Biochemist: The target is a Micromonospora protein containing a barstar (barnase inhibitor) domain, and the binder is a nanobody.

Target sequence, possibly one domain of the protein: MIEGYAFGLPSWLSIADACPTDASGERTVLPAARARSRAGLFTALVGALDLPGHVGRNWDALADSLRDRLDAGPLTLVVDEAAQLLADEPVGHLGLLLAVLGGAAGDAPHPLRVVLRDAPERVPDVRRRTARALPRR

Starting nanobody: EVQLVESGGGLVQPGGSLRLSCAASGFILSYFGISWVRQAPGKGLEWIGRIRITGSVNYNPSLQSLVTISRDNSKNTLYLQMNSLRAEDTATYYCARGRYRRGEYDYWGQGTTVTVSS

A model of the two together, with the target as the first chain:
Amino acid sequence: MIEGYAFGLPSWLSIADACPTDASGERTVLPAARARSRAGLFTALVGALDLPGHVGRNWDALADSLRDRLDAGPLTLVVDEAAQLLADEPVGHLGLLLAVLGGAAGDAPHPLRVVLRDAPERVPDVRRRTARALPRR
Amino acid sequence: EVQLVESGGGLVQPGGSLRLSCAASGFILSYFGISWVRQAPGKGLEWIGRIRITGSVNYNPSLQSLVTISRDNSKNTLYLQMNSLRAEDTATYYCARGRYRRGEYDYWGQGTTVTVSS
């Protein structure tokens, strides 16, 4: 259950110390250890989401491909070791990823759920990084 | 309901400047790439430029020196600044949301008309 970690988060995004057991639709895992850099993230997402190999390696192309994927059905993306996600990049890159995910979640015909998972001792860091990366009111 | 509403068009003299607005509702503007496109009377669509999710802008090279695209995320609004306007800039101007892939727009505004005449 991930309900206790969704403070102030958009409905499509959760932060948890456990993998969800009741996700509807296809569940796929993104190991953030392979996504510390922008280039690594794009490679890992192509693999995790079964995207075409010719998908452009830019945020706009990723947004297109994710929306295409959500036309086919719901998706739960679990990011393991989420403290490492884009950890080798400047702070704004996580914000760009969250914008891509949020656009898809708000617009697609099938739901996207994203779970940022890490060990309990790292969850506070994940929460702080995520809060800084989401748009402020 | 996703909407894009253009405004700011009108009659302007040659050499003049004009700033068009595109107000977005029903979605967060900064989560999508948005284009400005125009259609002169009796002509096809001409792409002006696209603001990307990052905020950077790709321009039509033939218009790049005359136009500036910007975005105010707090107002969920996109802008097109046009300078040194000429008669051939007379057109209906649209903002359009769509895929990064060319020609795949899923939402259009109704357009705002700019007339440049002496």

What is the site like?

Structural biologist: It is mostly helical. The target offers an acidic stretch, D60, D64, D68 and D71, interrupted by R67, and a nonpolar patch of L96, A99, G102 and G103 bordered by D107. Numbering is sequential along each chain. All structures here are predicted, and the outcomes are computed from them rather than measured.

Biochemist: With the starting nanobody as the parent sequence, how does a candidate with Y to F at position 31 and R to K at position 99 fare?

Structural biologist: It is computed to be unfavorable. In the parent, CDR1's Y31 lies against target A99, G102 and G103, while CDR3's R99 forms salt bridges with target D68 and D71. Both mutations are conservative, yet the candidate cannot be placed reliably, and neither can be blamed alone.

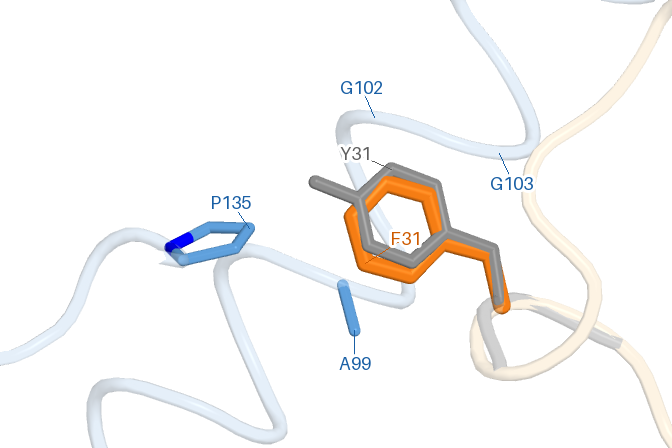
Y to F at position 31, overlaid on the parent's pose, with the old side chain gray, the new orange, and target A99, G102, G103 and P135 blue. These views use one predicted model apiece and draw its polar contacts as dashes; only those that persist from model to model count as bonds in the text.

Biochemist: What about Y to K at position 100?

Structural biologist: That mutation is computed to be unfavorable. Y100, in CDR3, rests on target D60 and A61 and makes a backbone hydrogen bond to D64. Lysine yields no dependable pose, suggesting that a complementary charge cannot replace the ring.

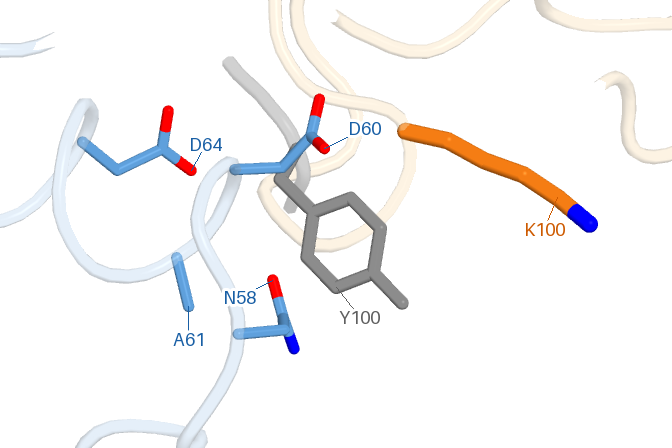
Y to K at position 100, overlaid on the parent's pose, with target D60, A61 and D64.

Biochemist: And R to Y at position 99?

Structural biologist: The computed effect is unfavorable. Arginine lies along target D64 and R67 and pairs with D68 and D71. Tyrosine's placement is uncertain, but a neutral ring cannot form those salt bridges.

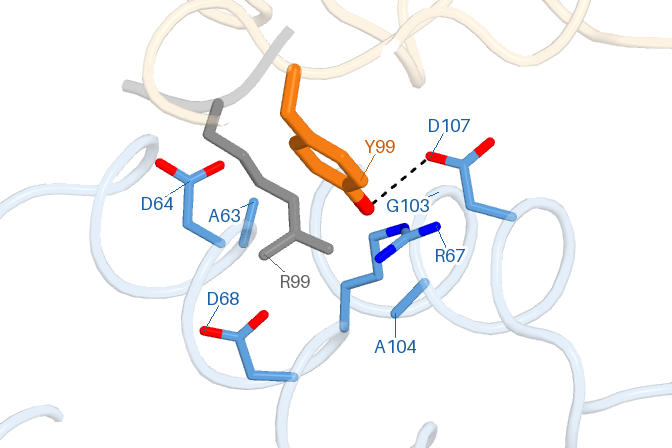
R to Y at position 99, with target D64, R67 and D68.

Biochemist: What does Y to S at position 31 do?

Structural biologist: It is computed to be unfavorable. Target G102 and G103 have no side chains, leaving room for a ring to lie close. Serine may be too small to cover them, though its pose is unresolved.

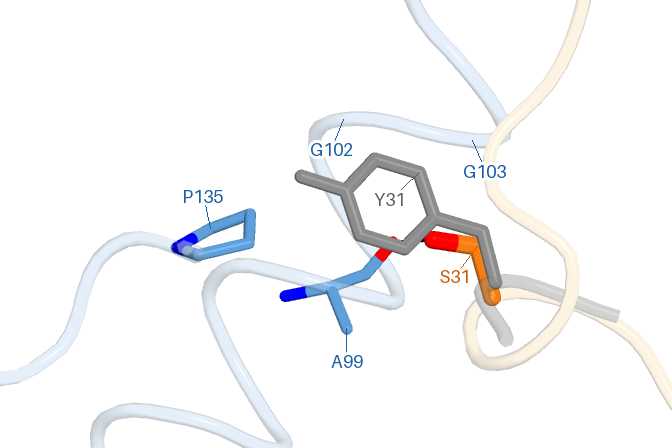
Y to S at position 31, with target A99, G102 and G103.

Biochemist: How about R to Y at position 50?

Structural biologist: This candidate is computed to be favorable and becomes the parent sequence. The CDR2 arginine's salt bridge with target D60 gives way to a hydrogen bond and packing against the same aspartate, which together may compensate for the lost charge pair.

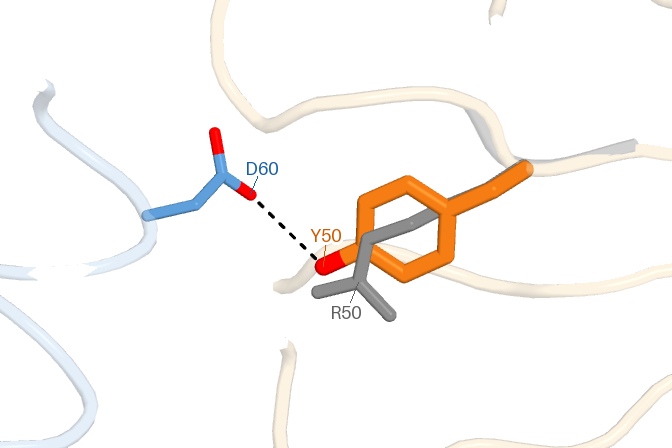
R to Y at position 50, with target D60.

Biochemist: Then Y to Q at position 50?

Structural biologist: Glutamine is computed to be unfavorable. Although capable of hydrogen bonding, it keeps no lasting contact with the target, perhaps because it lacks the reach that brings tyrosine and arginine to D60.

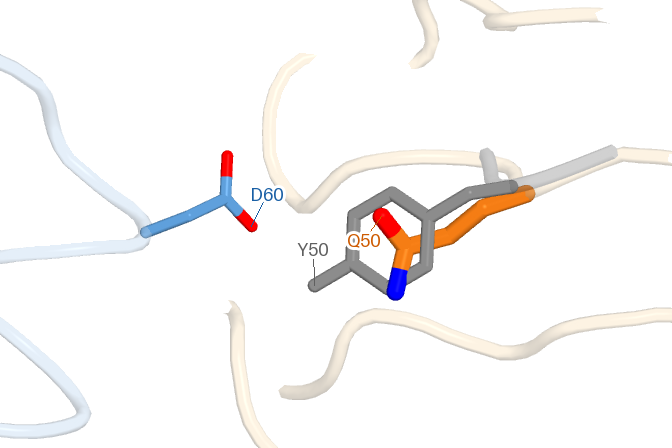
Y to Q at position 50, with target D60.

Biochemist: What of Y to F at position 31 with R to H at position 101?

Structural biologist: Together they are computed to be strongly unfavorable. The parent's Y31 covers the nonpolar patch and target P135, while R101, in CDR3, forms a salt bridge with target D68. The candidate loses a hydroxyl and most of a positive charge, but it has no trustworthy pose and the effects cannot be separated.

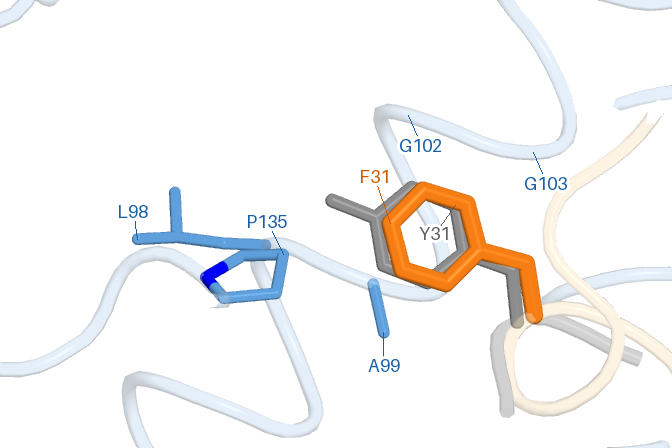
Y to F at position 31, with target A99, G102, G103 and P135.

Biochemist: And Y to I at position 31 with R to K at position 97?

Structural biologist: This pair is also computed to be strongly unfavorable. It removes the ring over the target's glycines and shortens the CDR3 side chain that pairs with target D107. Either could matter, and the new contacts cannot be assigned with confidence.

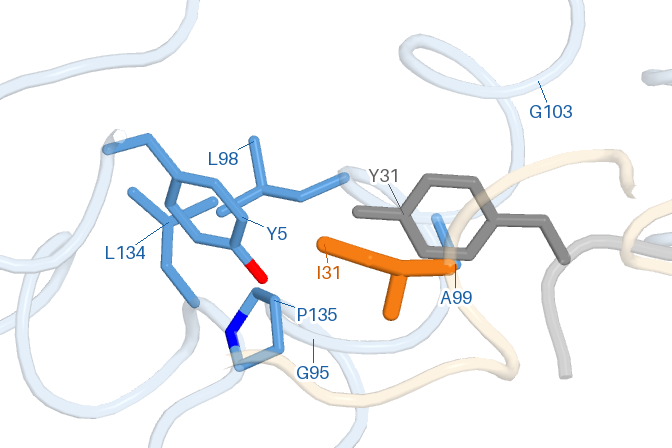
Y to I at position 31, with target L98, A99, G103 and P135.

Biochemist: How does Y to R at position 100 compare?

Structural biologist: It is computed to be unfavorable by a wide margin. Tyrosine sits against target D60 and A61, whereas arginine, like lysine, leaves the complex poorly defined. Nearby acids apparently do not make every position suit a cation.

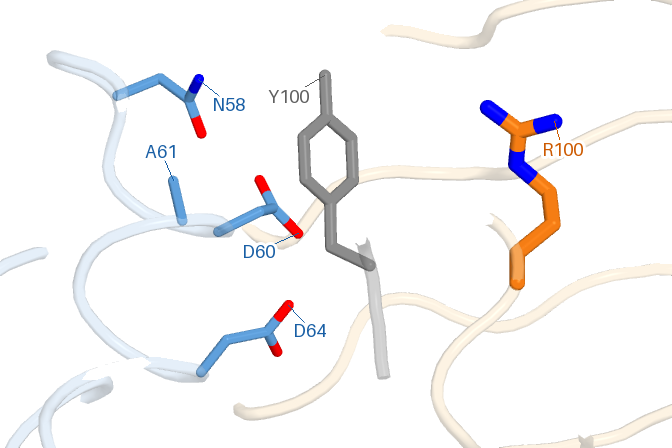
Y to R at position 100, overlaid on the parent's pose, with target D60, A61 and D64.

Biochemist: What happens with Y to R at position 50 and T to D at position 54?

Structural biologist: The candidate is computed to be strongly favorable, and both mutations enter the parent sequence. R50 regains its salt bridge with target D60, and D54, also in CDR2, touches target L96 as threonine does. Only D54 distinguishes this candidate from the lower-ranked starting nanobody, so it accounts for the gain over that sequence. The contacts do not explain why.

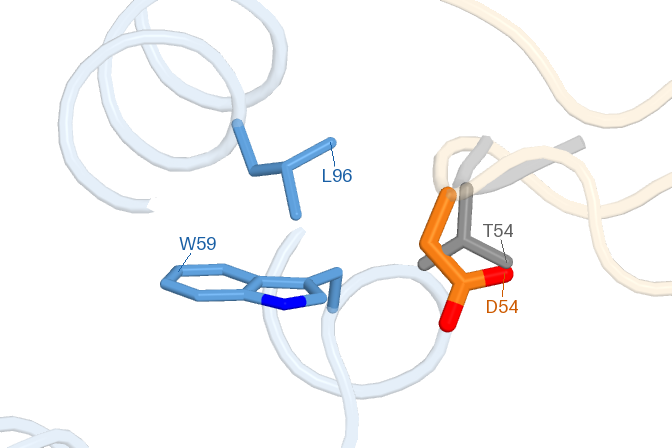
T to D at position 54, with target W59 and L96.

Biochemist: What about R to H at position 99?

Structural biologist: Histidine is computed to be strongly unfavorable. It only grazes target D64, losing arginine's packing against R67 and salt bridges to D68 and D71. It is probably too short and too weakly charged for this stretch.

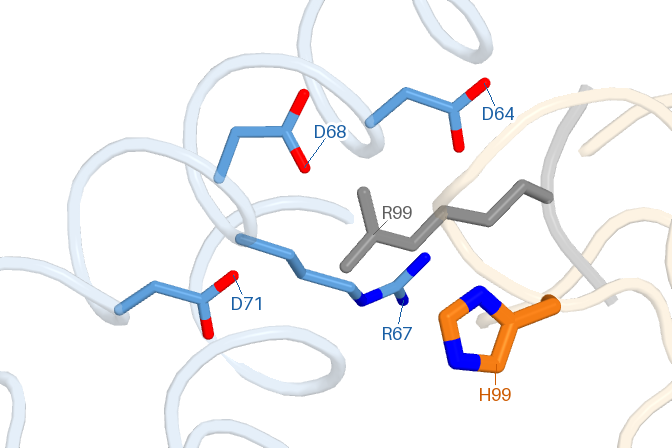
R to H at position 99, with target D64, R67, D68 and D71.

Biochemist: And R to N at position 52 with R to A at position 99?

Structural biologist: The computed result is strongly unfavorable. In CDR2, asparagine keeps arginine's contact with target D60. Alanine, however, loses the salt bridges and scarcely reaches target D64. That makes position 99 the likelier cause, although position 52 may contribute.

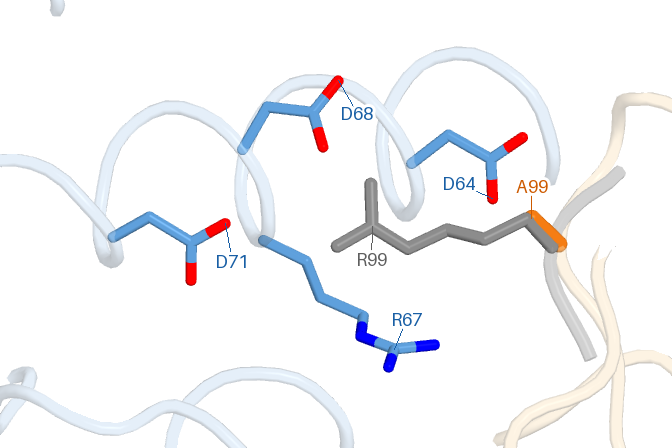
R to A at position 99, with target D64, R67, D68 and D71.

Biochemist: How does R to W at position 101 fare?

Structural biologist: It is computed to be unfavorable. Tryptophan keeps the backbone hydrogen bond to target D64 and lies against H54, V55 and D64, while binder I53 gains contact with target W59. The salt bridge to target D68 disappears, and the added packing seemingly cannot repay it.

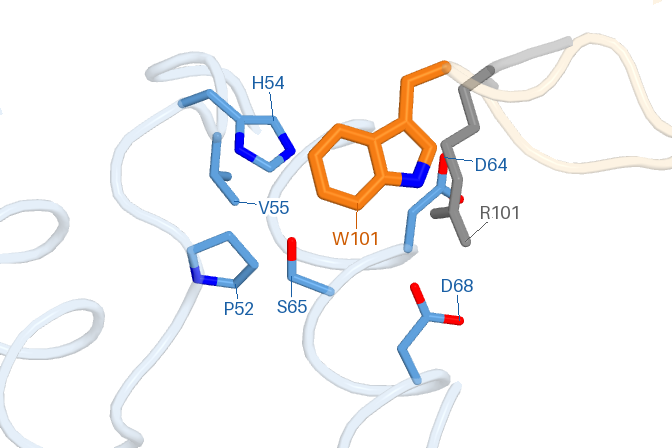
R to W at position 101, with target H54, V55, D64 and D68.

Biochemist: What does Y to V at position 100 do?

Structural biologist: Valine is computed to be strongly unfavorable. The backbone hydrogen bond to target D64 survives, but packing against D60 and A61 is lost, which suggests that the side chain's coverage matters in its own right.

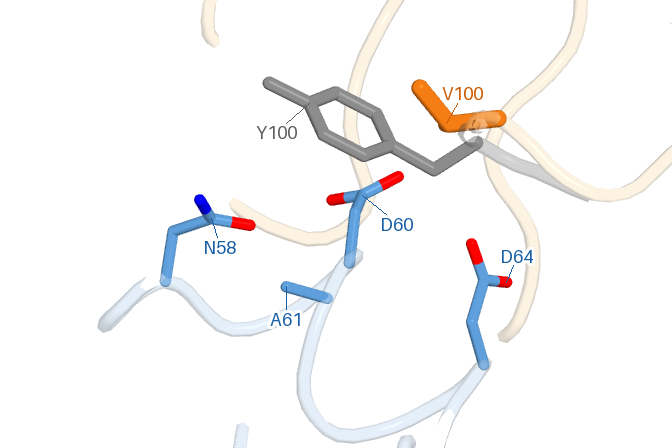
Y to V at position 100, with target D60, A61 and D64.

Biochemist: And I to T at position 28 with R to H at position 97?

Structural biologist: That combination is computed to be strongly unfavorable. I28, in CDR1, has no persistent target contact, whereas R97 pairs with target D107. Losing that pairing is a plausible cause, but the pose is unreliable and neither mutation is isolated.

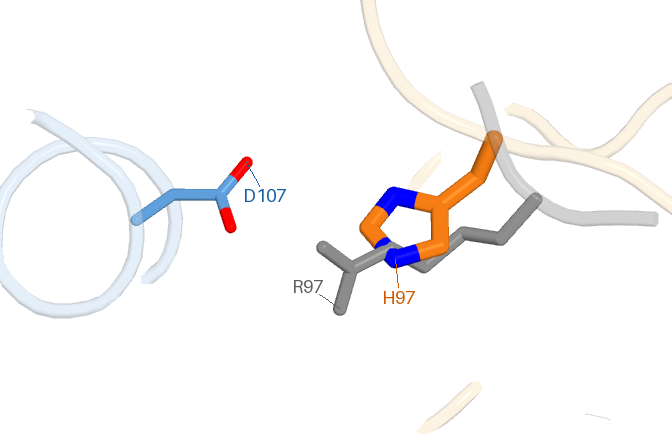
R to H at position 97, with target D107.

Biochemist: How about N to D at position 58 of the binder?

Structural biologist: It is computed to be favorable and joins the parent sequence. Neither residue at this CDR2 position steadily touches the target, though binder R101 gains packing against target D64. The benefit may be indirect; the contacts leave its cause open.

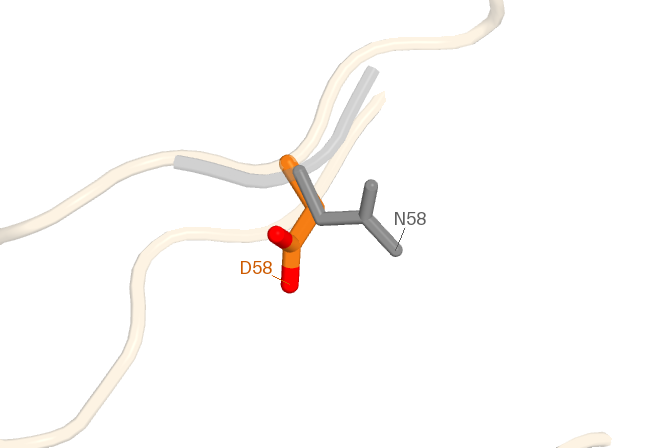
N to D at binder position 58, with no target residue near enough to draw.

Biochemist: And Y to M at position 100?

Structural biologist: The mutation is computed to be strongly unfavorable. Methionine retains contact with target D60 and the backbone hydrogen bond to D64, but loses target N58 and A61. Binder R99 and R101 also stop packing against target R67 and D64, respectively, so the ring may help position its CDR3 neighbors.

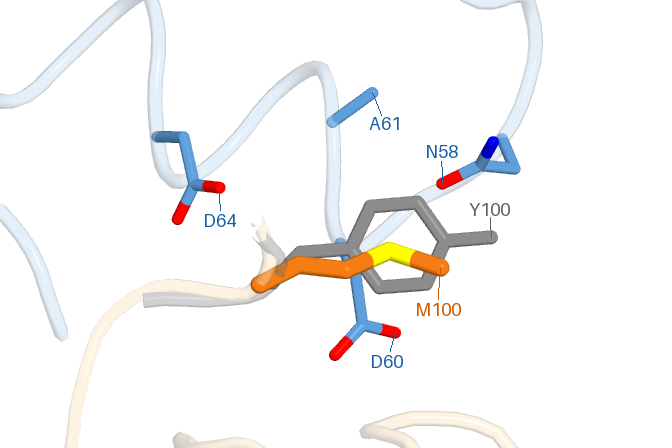
Y to M at position 100, with target N58, D60, A61 and D64.

Biochemist: Which candidate is best overall?

Structural biologist: The one that differs from the start by T to D at position 54 and N to D at position 58. It is computed to be strongly favorable against the start, with a confidently predicted interface.

Its sequence: EVQLVESGGGLVQPGGSLRLSCAASGFILSYFGISWVRQAPGKGLEWIGRIRIDGSVDYNPSLQSLVTISRDNSKNTLYLQMNSLRAEDTATYYCARGRYRRGEYDYWGQGTTVTVSS

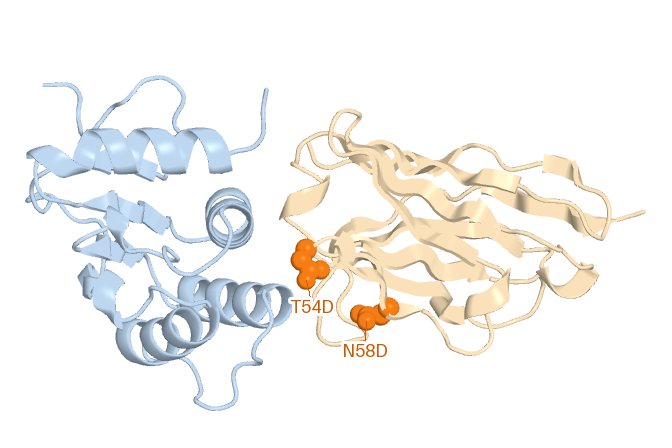
The whole final complex, with the target pale blue, the binder pale orange, and side chains that differ from the start as orange spheres.

Biochemist: So what does this target want from a binder?

Structural biologist: The predictions favor long, positive side chains in CDR3 that reach the target's acids: R97 to D107, R99 to D68, and R101 to D64 and D68. They favor tyrosine at binder position 100, against target N58, D60 and A61, and at position 31, over the glycine patch. Binder F32 adds packing on target G103 and D107, and binder D106 pairs with target R67, though neither is varied.

In CDR2, they favor arginine or tyrosine at position 50 to engage target D60, alongside binder R52 and I53, and aspartate at positions 54 and 58, for less clear reasons. They argue against glutamine at 50, shrinking position 31, trading the arginines at 99 or 101 for rings, and putting a cationic or aliphatic side chain at 100.